Student: A glutamate sits amid a run of hydrophobic side chains in the largely helical site on this target, a bacterial DUF86 domain-containing protein. The binder is a nanobody.

Target: MSKHRDEKHYLSDILESIEAIEIYLEKISYEEFINDRKTYSATIRELEVIGEAVSKISDEIKAKYQDVLWQPIKDFRNKIVHEYFGIDYKMVWDIVKNELPILNSQISNIINDIV

Starting nanobody: EVQLVESGGGVVQPGGSLRLSCAASGFTVSDSYMHWVRQAPGKGPEWVSSIYIDGSEILYADSVKGRFTISRDNSKNTLYLQMNSLRPEDTALYYCARTSFGFFTAEGILRNFDYSSQGTLVTVSS

A model of the two together, with the target as the first chain:
């Protein structure tokens, strides 16, 4: 079976996690976010899932689509686990609000390219 | 008070080399996500290179990979960009910048500096 079918699954997992975060944070302010342990824990878990999916994407795809910074995405998972208590939730919030829409568009384009 | 001061720009022939420096004050470079960005005349900003906390990740744009080297000197709290094999298309205003953490996309880096330097002009022409 084609390795590209597996790549599409990992890329789709990234999109699914981005959508989940959007749902979790709909109509939620920054103040509500930092005071809602369920919401910020779920958001951080979804970011970890994104990193896991990135770890499974081939070097061939990563080399072709370098507007995505694949290694920082993968390493964010490791840094969240190691430094969770000291993480600045403002930084997490800014990633989610500013980066994930861009990443969503870039991943969608990759999926469309590898028909 | 956070400040970033860059230096080392100038005019150079194609194939030449320059070394840019970015001295930081008010924070520790080795505890930060540091970047080089350039802006060619009439163009938007272009991410060039990053070095992340602890030096564990070094990233380059494809257009400079193999020619440019980012580094830092923790004892001088200074970020560097060694530029070799320079081409006319490398002509730009170069500046250093800091972000609060590692971003996932080059566009994310470009849109989320919390501090940046004023820039130093590099001109590559015959």
């Amino acid at each position: 079976m084609s390795k590209h079918r597996d790549e599409k699954h990992y890329l789709s997992d990234i999109l699914e996690s981005i959508e989940a975060i959007e749902i979790y944070l709909e109509k939620i302010s920054y103040e509500e976010f930092i005071n809602d342990r369920k919401t910020y824990s779920a958001t951080i878990r979804e970011l970890e899932v994104i990193g896991e999916a990135v770890s499974k994407i081939s070097d061939e795809i990563k080399a072709k689509y370098q507007d995505v910074l694949w290694q920082p995405i993968k390493d964010f998972r490791n840094k969240i686990v190691h430094e969770y208590f000291g993480i600045d939730y403002k930084m997490v919030w800014d990633i989610v609000k500013n980066e994930l829409p861009i990443l969503n568009s870039q991943i969608s384009n990759i999926i469309n390219d590898i028909v | 008070e956070v400040q970033l001061v860059e230096s080392g720009g100038g005019v150079v022939q194609p194939g030449g080399s320059l070394r840019l420096s970015c001295a930081a004050s008010g924070f520790t470079v080795s505890d930060s996500y540091m970047h080089w960005v350039r802006q060619a005349p009439g163009k938007g900003p272009e991410w060039v290179s990053s070095i992340y906390i602890d030096g564990s990740e070094i990233l380059y744009a494809d257009s400079v990979k193999g020619r440019f080297t980012i580094s830092r000197d923790n004892s001088k709290n200074t970020l560097y960009l060694q530029m070799n094999s320079l081409r006319p298309e490398d002509t730009a205003l170069y500046y250093c910048a800091r972000t609060s953490f590692g971003f996932f996309t080059a566009e994310g880096i470009l849109r989320n500096f919390d501090y940046s330097s004023q820039g130093t002009l590099v001109t590559v022409s015959s």

Tutor: Every structure and binding effect here is predicted; no binder has been made or tested. Numbering runs sequentially along each chain, with no antibody scheme, so that target glutamate is Glu99. Substitutions are always in the binder, and each variant is compared with the baseline, the best design so far.

Student: Binder Phe104 lies against target Pro72, Ile73, Phe76, Ile95 and Leu100, with backbone hydrogen bonds to Leu69 and Glu99. Does phenylalanine 104 to tyrosine impair predicted binding?

Tutor: Yes, predicted binding is impaired, and the variant has no reliable placement. The added hydroxyl is probably costly to bury among those hydrophobic residues.

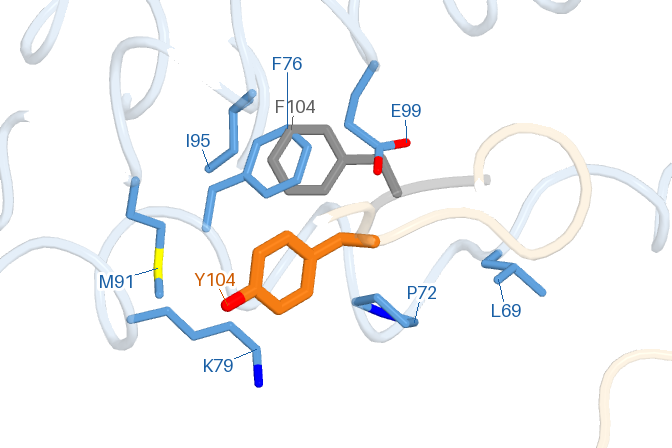
Phenylalanine 104 to tyrosine, with the old side chain gray, the new one orange, and target residues, including Phe76 and Ile95, blue. The close-ups each come from a single predicted structure, whose polar contacts are dashed; the text counts only contacts that most of the models share.

Student: Binder Thr105 hydrogen-bonds to target Glu99 through both backbone and side chain, and touches Ile102 and Leu103. True or false: threonine 105 to valine is predicted to bind less tightly.

Tutor: True, the modelled binding is weaker, with no dependable pose. Valine is similar in size but lacks the hydroxyl, which suggests that the polar group matters.

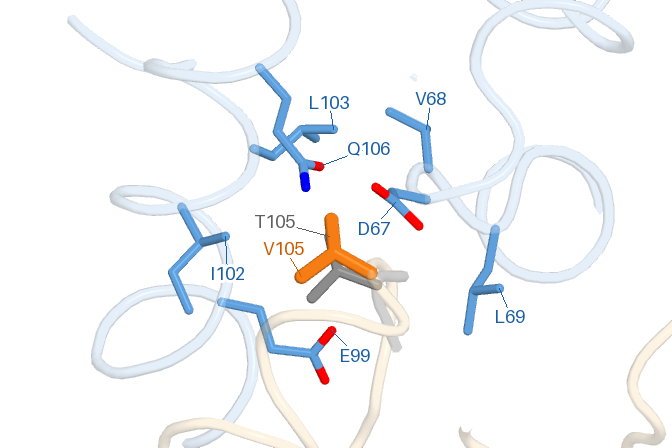
Threonine 105 to valine, near target Glu99, Ile102 and Leu103.

Student: Binder Tyr52 rests on target Pro72, and Thr105 keeps those same partners. Which way does predicted affinity move with tyrosine 52 to valine plus threonine 105 to arginine?

Tutor: Downward, and the placement is uncertain. Arginine may be too long, or valine too small to replace the ring; the effects can't be separated.

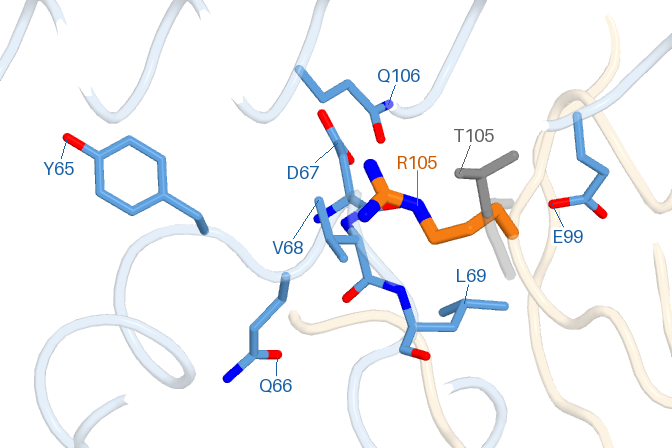
Threonine 105 to arginine, overlaid on the earlier pose near target Val68, Glu99 and Gln106.

Student: Binder Ile53 has no consistent contact with the target. Up, down or flat: how does isoleucine 53 to aspartate affect computed binding?

Tutor: Up, and this becomes the baseline. Asp53 forms a salt bridge with target Lys79, and binder Asp54 gains one too. Pairing acidic groups with that positive charge likely explains the gain.

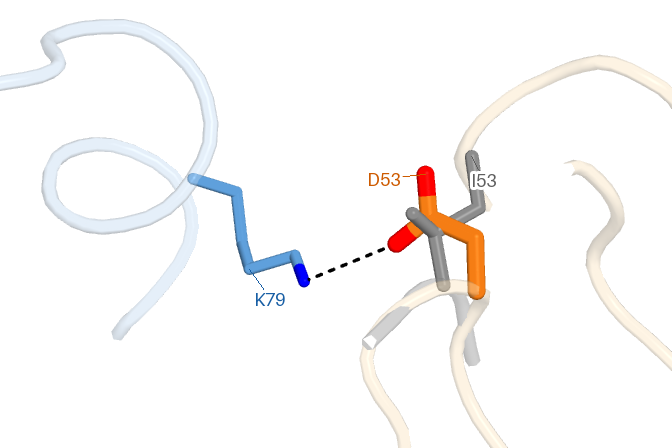
Isoleucine 53 to aspartate beside target Lys79, with the old binder overlaid on the new pose.

Student: Binder Tyr52 still meets target Pro72, while Thr105 now touches target Ile102, Leu103 and Gln106. Does tyrosine 52 to tryptophan with threonine 105 to tyrosine undermine what the baseline does well?

Tutor: Yes, it severely undermines predicted binding, and no convincing complex emerges. Both side chains grow, so crowding is plausible at either position.

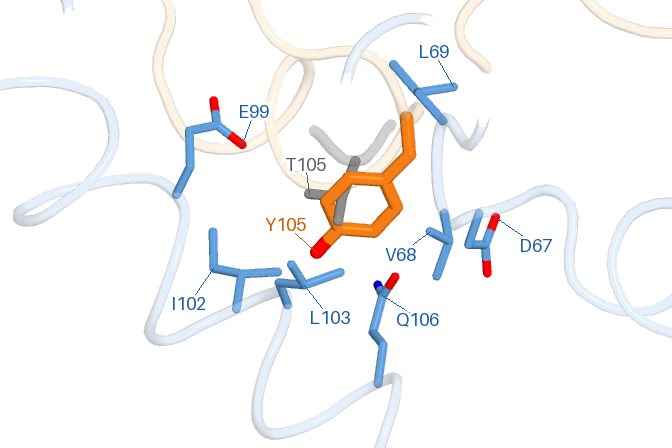
Threonine 105 to tyrosine, overlaid on the earlier pose near target Ile102, Leu103 and Gln106.

Student: Binder Phe101 leans on target Asp94. Does phenylalanine 101 to lysine impair binding?

Tutor: Yes, predicted binding is greatly impaired, and the pose is unresolved. A lysine near an aspartate looks attractive, but the ring's broad surface may matter more than a possible charge pair.

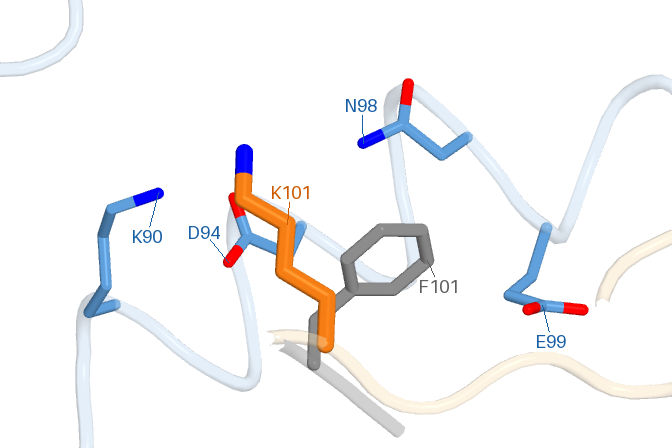
Phenylalanine 101 to lysine, overlaid on the earlier pose near target Lys90, Asp94 and Asn98.

Student: Binder Ala106 shares a backbone hydrogen bond with target Asp67. True or false: alanine 106 to threonine binds less tightly than the baseline.

Tutor: False; it is predicted to bind more tightly and is carried forward. Threonine keeps the backbone bond, adds a hydrogen bond to Asp67, and nestles against target Asp67 and Leu69. A small polar side chain seems to suit this loop.

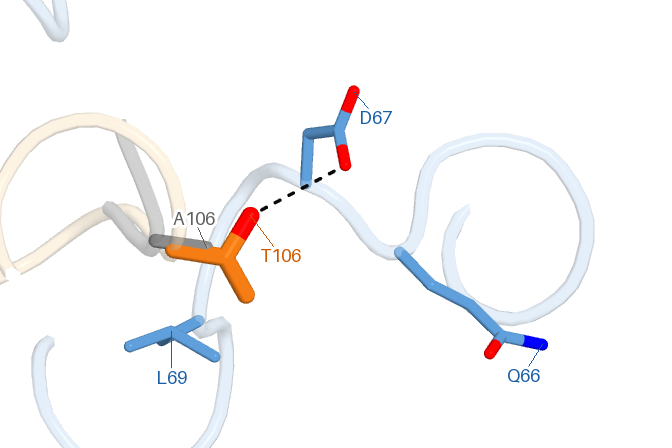
Alanine 106 to threonine, beside target Gln66, Asp67 and Leu69.

Student: Starting from those contacts with target Asp67 and Leu69, which way does affinity move with threonine 106 to tyrosine?

Tutor: Sharply downward in the prediction, without a trustworthy pose. Tyrosine also has a hydroxyl, but its ring probably can't fit where the two backbones run so close.

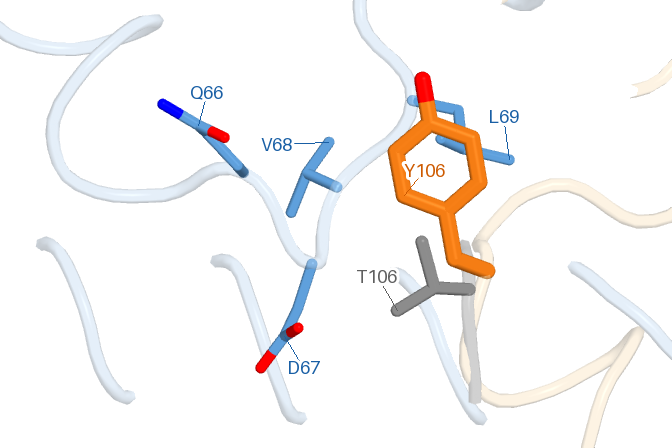
Threonine 106 to tyrosine, overlaid on the earlier pose near target Asp67 and Leu69.

Student: Binder Phe103 lies against target Glu99. Up, down or flat for phenylalanine 103 to serine?

Tutor: Up for predicted binding, giving a new baseline. Ser103 hydrogen-bonds to Glu99, and binder Asn112 now does too. In this pose, the carboxylate may prefer hydrogen-bond donors to a ring.

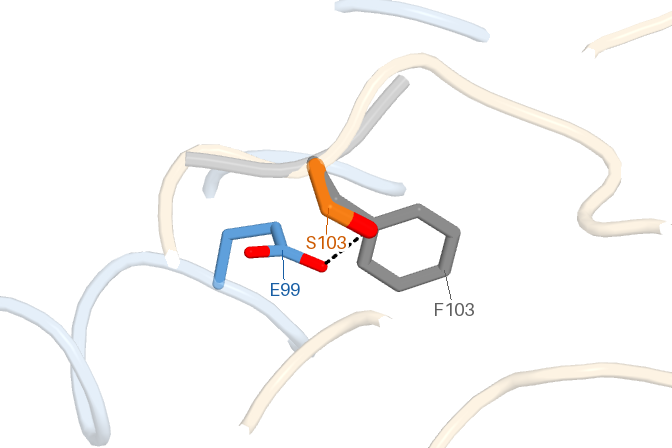
Phenylalanine 103 to serine, beside target Glu99.

Student: Binder Phe104 sits among target Ile73, Phe76, Ile95 and Leu100, and Thr106 holds target Asp67. Does phenylalanine 104 to histidine with threonine 106 to histidine undermine the baseline?

Tutor: Yes, computed binding is far weaker, and the binder can't be placed with confidence. Histidine may be too polar at 104, too bulky at 106, or both.

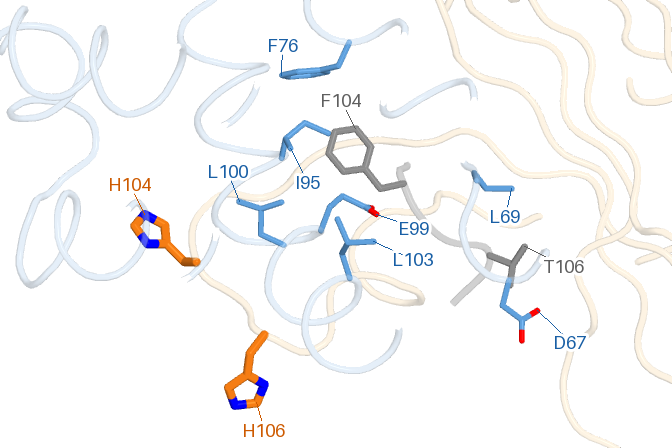
Phenylalanine 104 and threonine 106 to histidine, overlaid on the earlier pose near target Asp67, Phe76 and Ile95.

Student: Binder Thr106 still contacts target Asp67 and Leu69. Does returning threonine 106 to alanine impair binding?

Tutor: No; predicted binding is left about intact, and the baseline keeps threonine. With alanine, only the backbone bond to Asp67 remains. The contacts don't explain why threonine's earlier advantage disappears, but its side chain seems dispensable here.

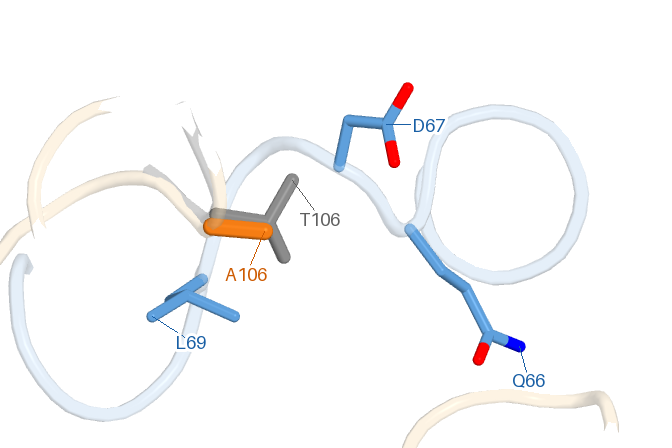
Threonine 106 to alanine, beside target Gln66, Asp67 and Leu69.

Student: Binder Asn112 hydrogen-bonds to target Glu99. True or false: asparagine 112 to glycine binds less tightly.

Tutor: True, it is expected to bind far less tightly. Glycine makes no lasting contact, and binder Thr105 loses touch with target Gln106. Besides removing a hydrogen bond, glycine may loosen the long binding loop.

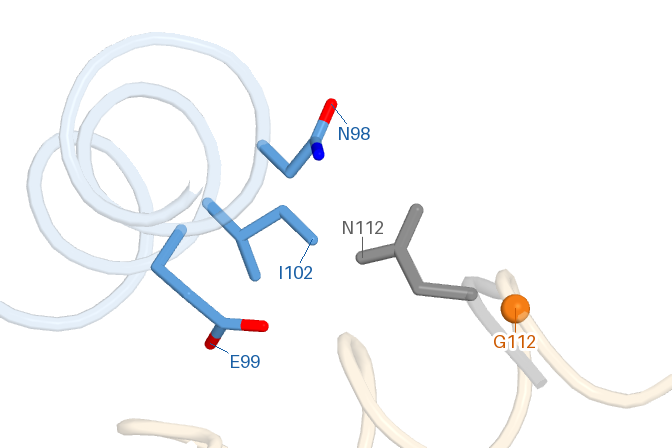
Asparagine 112 to glycine, near target Asn98, Glu99 and Ile102.

Student: Binder Tyr33 grazes target Met91. Binder Glu57 touches target Pro72 and forms a salt bridge with Lys79, but lies near the like-charged Asp75. Which way does affinity move with tyrosine 33 to phenylalanine plus glutamate 57 to leucine?

Tutor: Upward, by prediction, and both join the baseline. Phe33 settles against target Lys79 and Met91, and Leu57 against target Gln71 and Pro72. Better packing and less repulsion may outweigh the lost salt bridge, though neither substitution can be credited alone.

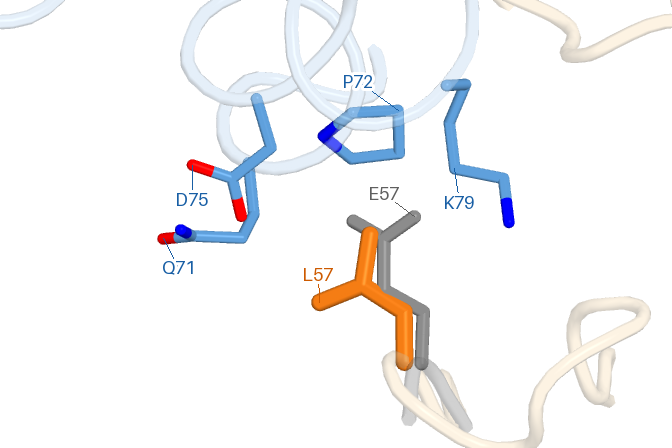
Glutamate 57 to leucine, near target Gln71, Pro72, Asp75 and Lys79.

Student: Binder Gly102 only brushes target Ile95, as binder Arg111 does target Ile102. Does glycine 102 to methionine with arginine 111 to tryptophan send binding up, down or flat?

Tutor: Far down in the prediction, with no clear bound arrangement. The loop may need glycine's flexibility, or may lack room for either new side chain.

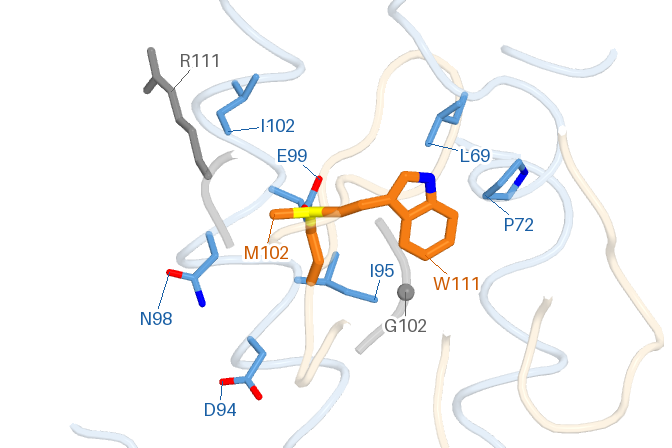
Glycine 102 to methionine and arginine 111 to tryptophan, overlaid on the earlier pose near target Ile95 and Ile102.

Student: Binder Ser103 now makes only glancing contact with target Leu69, Pro72 and Glu99. Does serine 103 to phenylalanine undermine the baseline?

Tutor: No, it builds on it, improving predicted binding, and is kept. The ring now lies on target Leu69 and Pro72. Binder Phe104 regains contact with Pro72 and Thr105 its hydrogen bond to target Glu99, while binder Phe101 loses contact with Glu99. The preference at 103 probably depends on context: in this background serine no longer has its hydrogen bond, and phenylalanine finds hydrophobic partners.

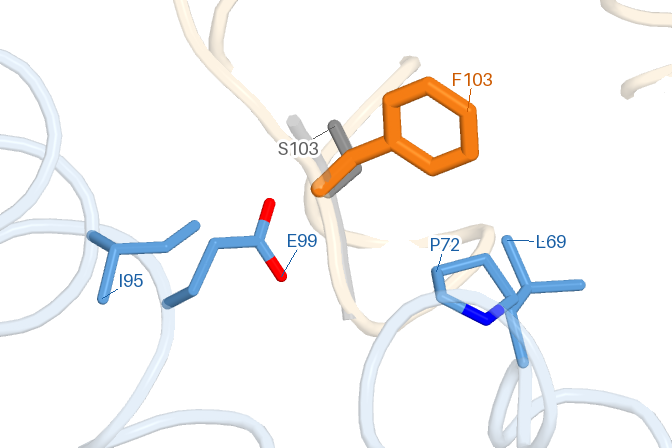
Serine 103 to phenylalanine, near target Leu69, Pro72 and Glu99.

Student: Which design comes out best overall?

Tutor: That one, with far better predicted binding than the start. It carries tyrosine 33 to phenylalanine, isoleucine 53 to aspartate, glutamate 57 to leucine and alanine 106 to threonine.

Final nanobody: EVQLVESGGGVVQPGGSLRLSCAASGFTVSDSFMHWVRQAPGKGPEWVSSIYDDGSLILYADSVKGRFTISRDNSKNTLYLQMNSLRPEDTALYYCARTSFGFFTTEGILRNFDYSSQGTLVTVSS

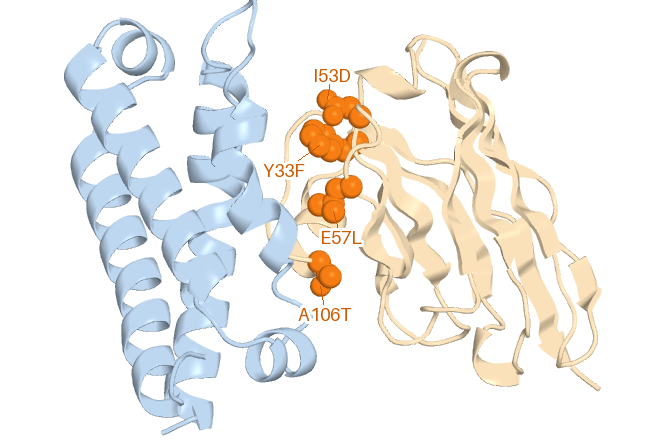
The whole final complex, with the target pale blue, the binder pale orange, and side chains that differ from the start as orange spheres.

Student: So what does this target want from a binder?

Tutor: The predictions favor a loop that sets binder Phe104 among target Ile73, Phe76, Ile95 and Leu100, with backbone hydrogen bonds to target Asp67 and Leu69. They favor donors for target Glu99, here binder Thr105 and Asn112, along with phenylalanine at binder 101 and a small residue, threonine or alanine, at 106. Phenylalanine suits binder 103 when it can reach target Leu69 and Pro72.

Around that core, they favor aspartates at binder 53 and 54 facing target Lys79, and nonpolar side chains at 33 and 57, judged only as a pair. They disfavor polar rings at binder 104, lysine at 101, valine at 105, bulk at 106 and glycine at 112. Large replacements at 102, 105 and 111 and changes to Tyr52 also fare poorly in the predictions, though each appears only alongside another substitution.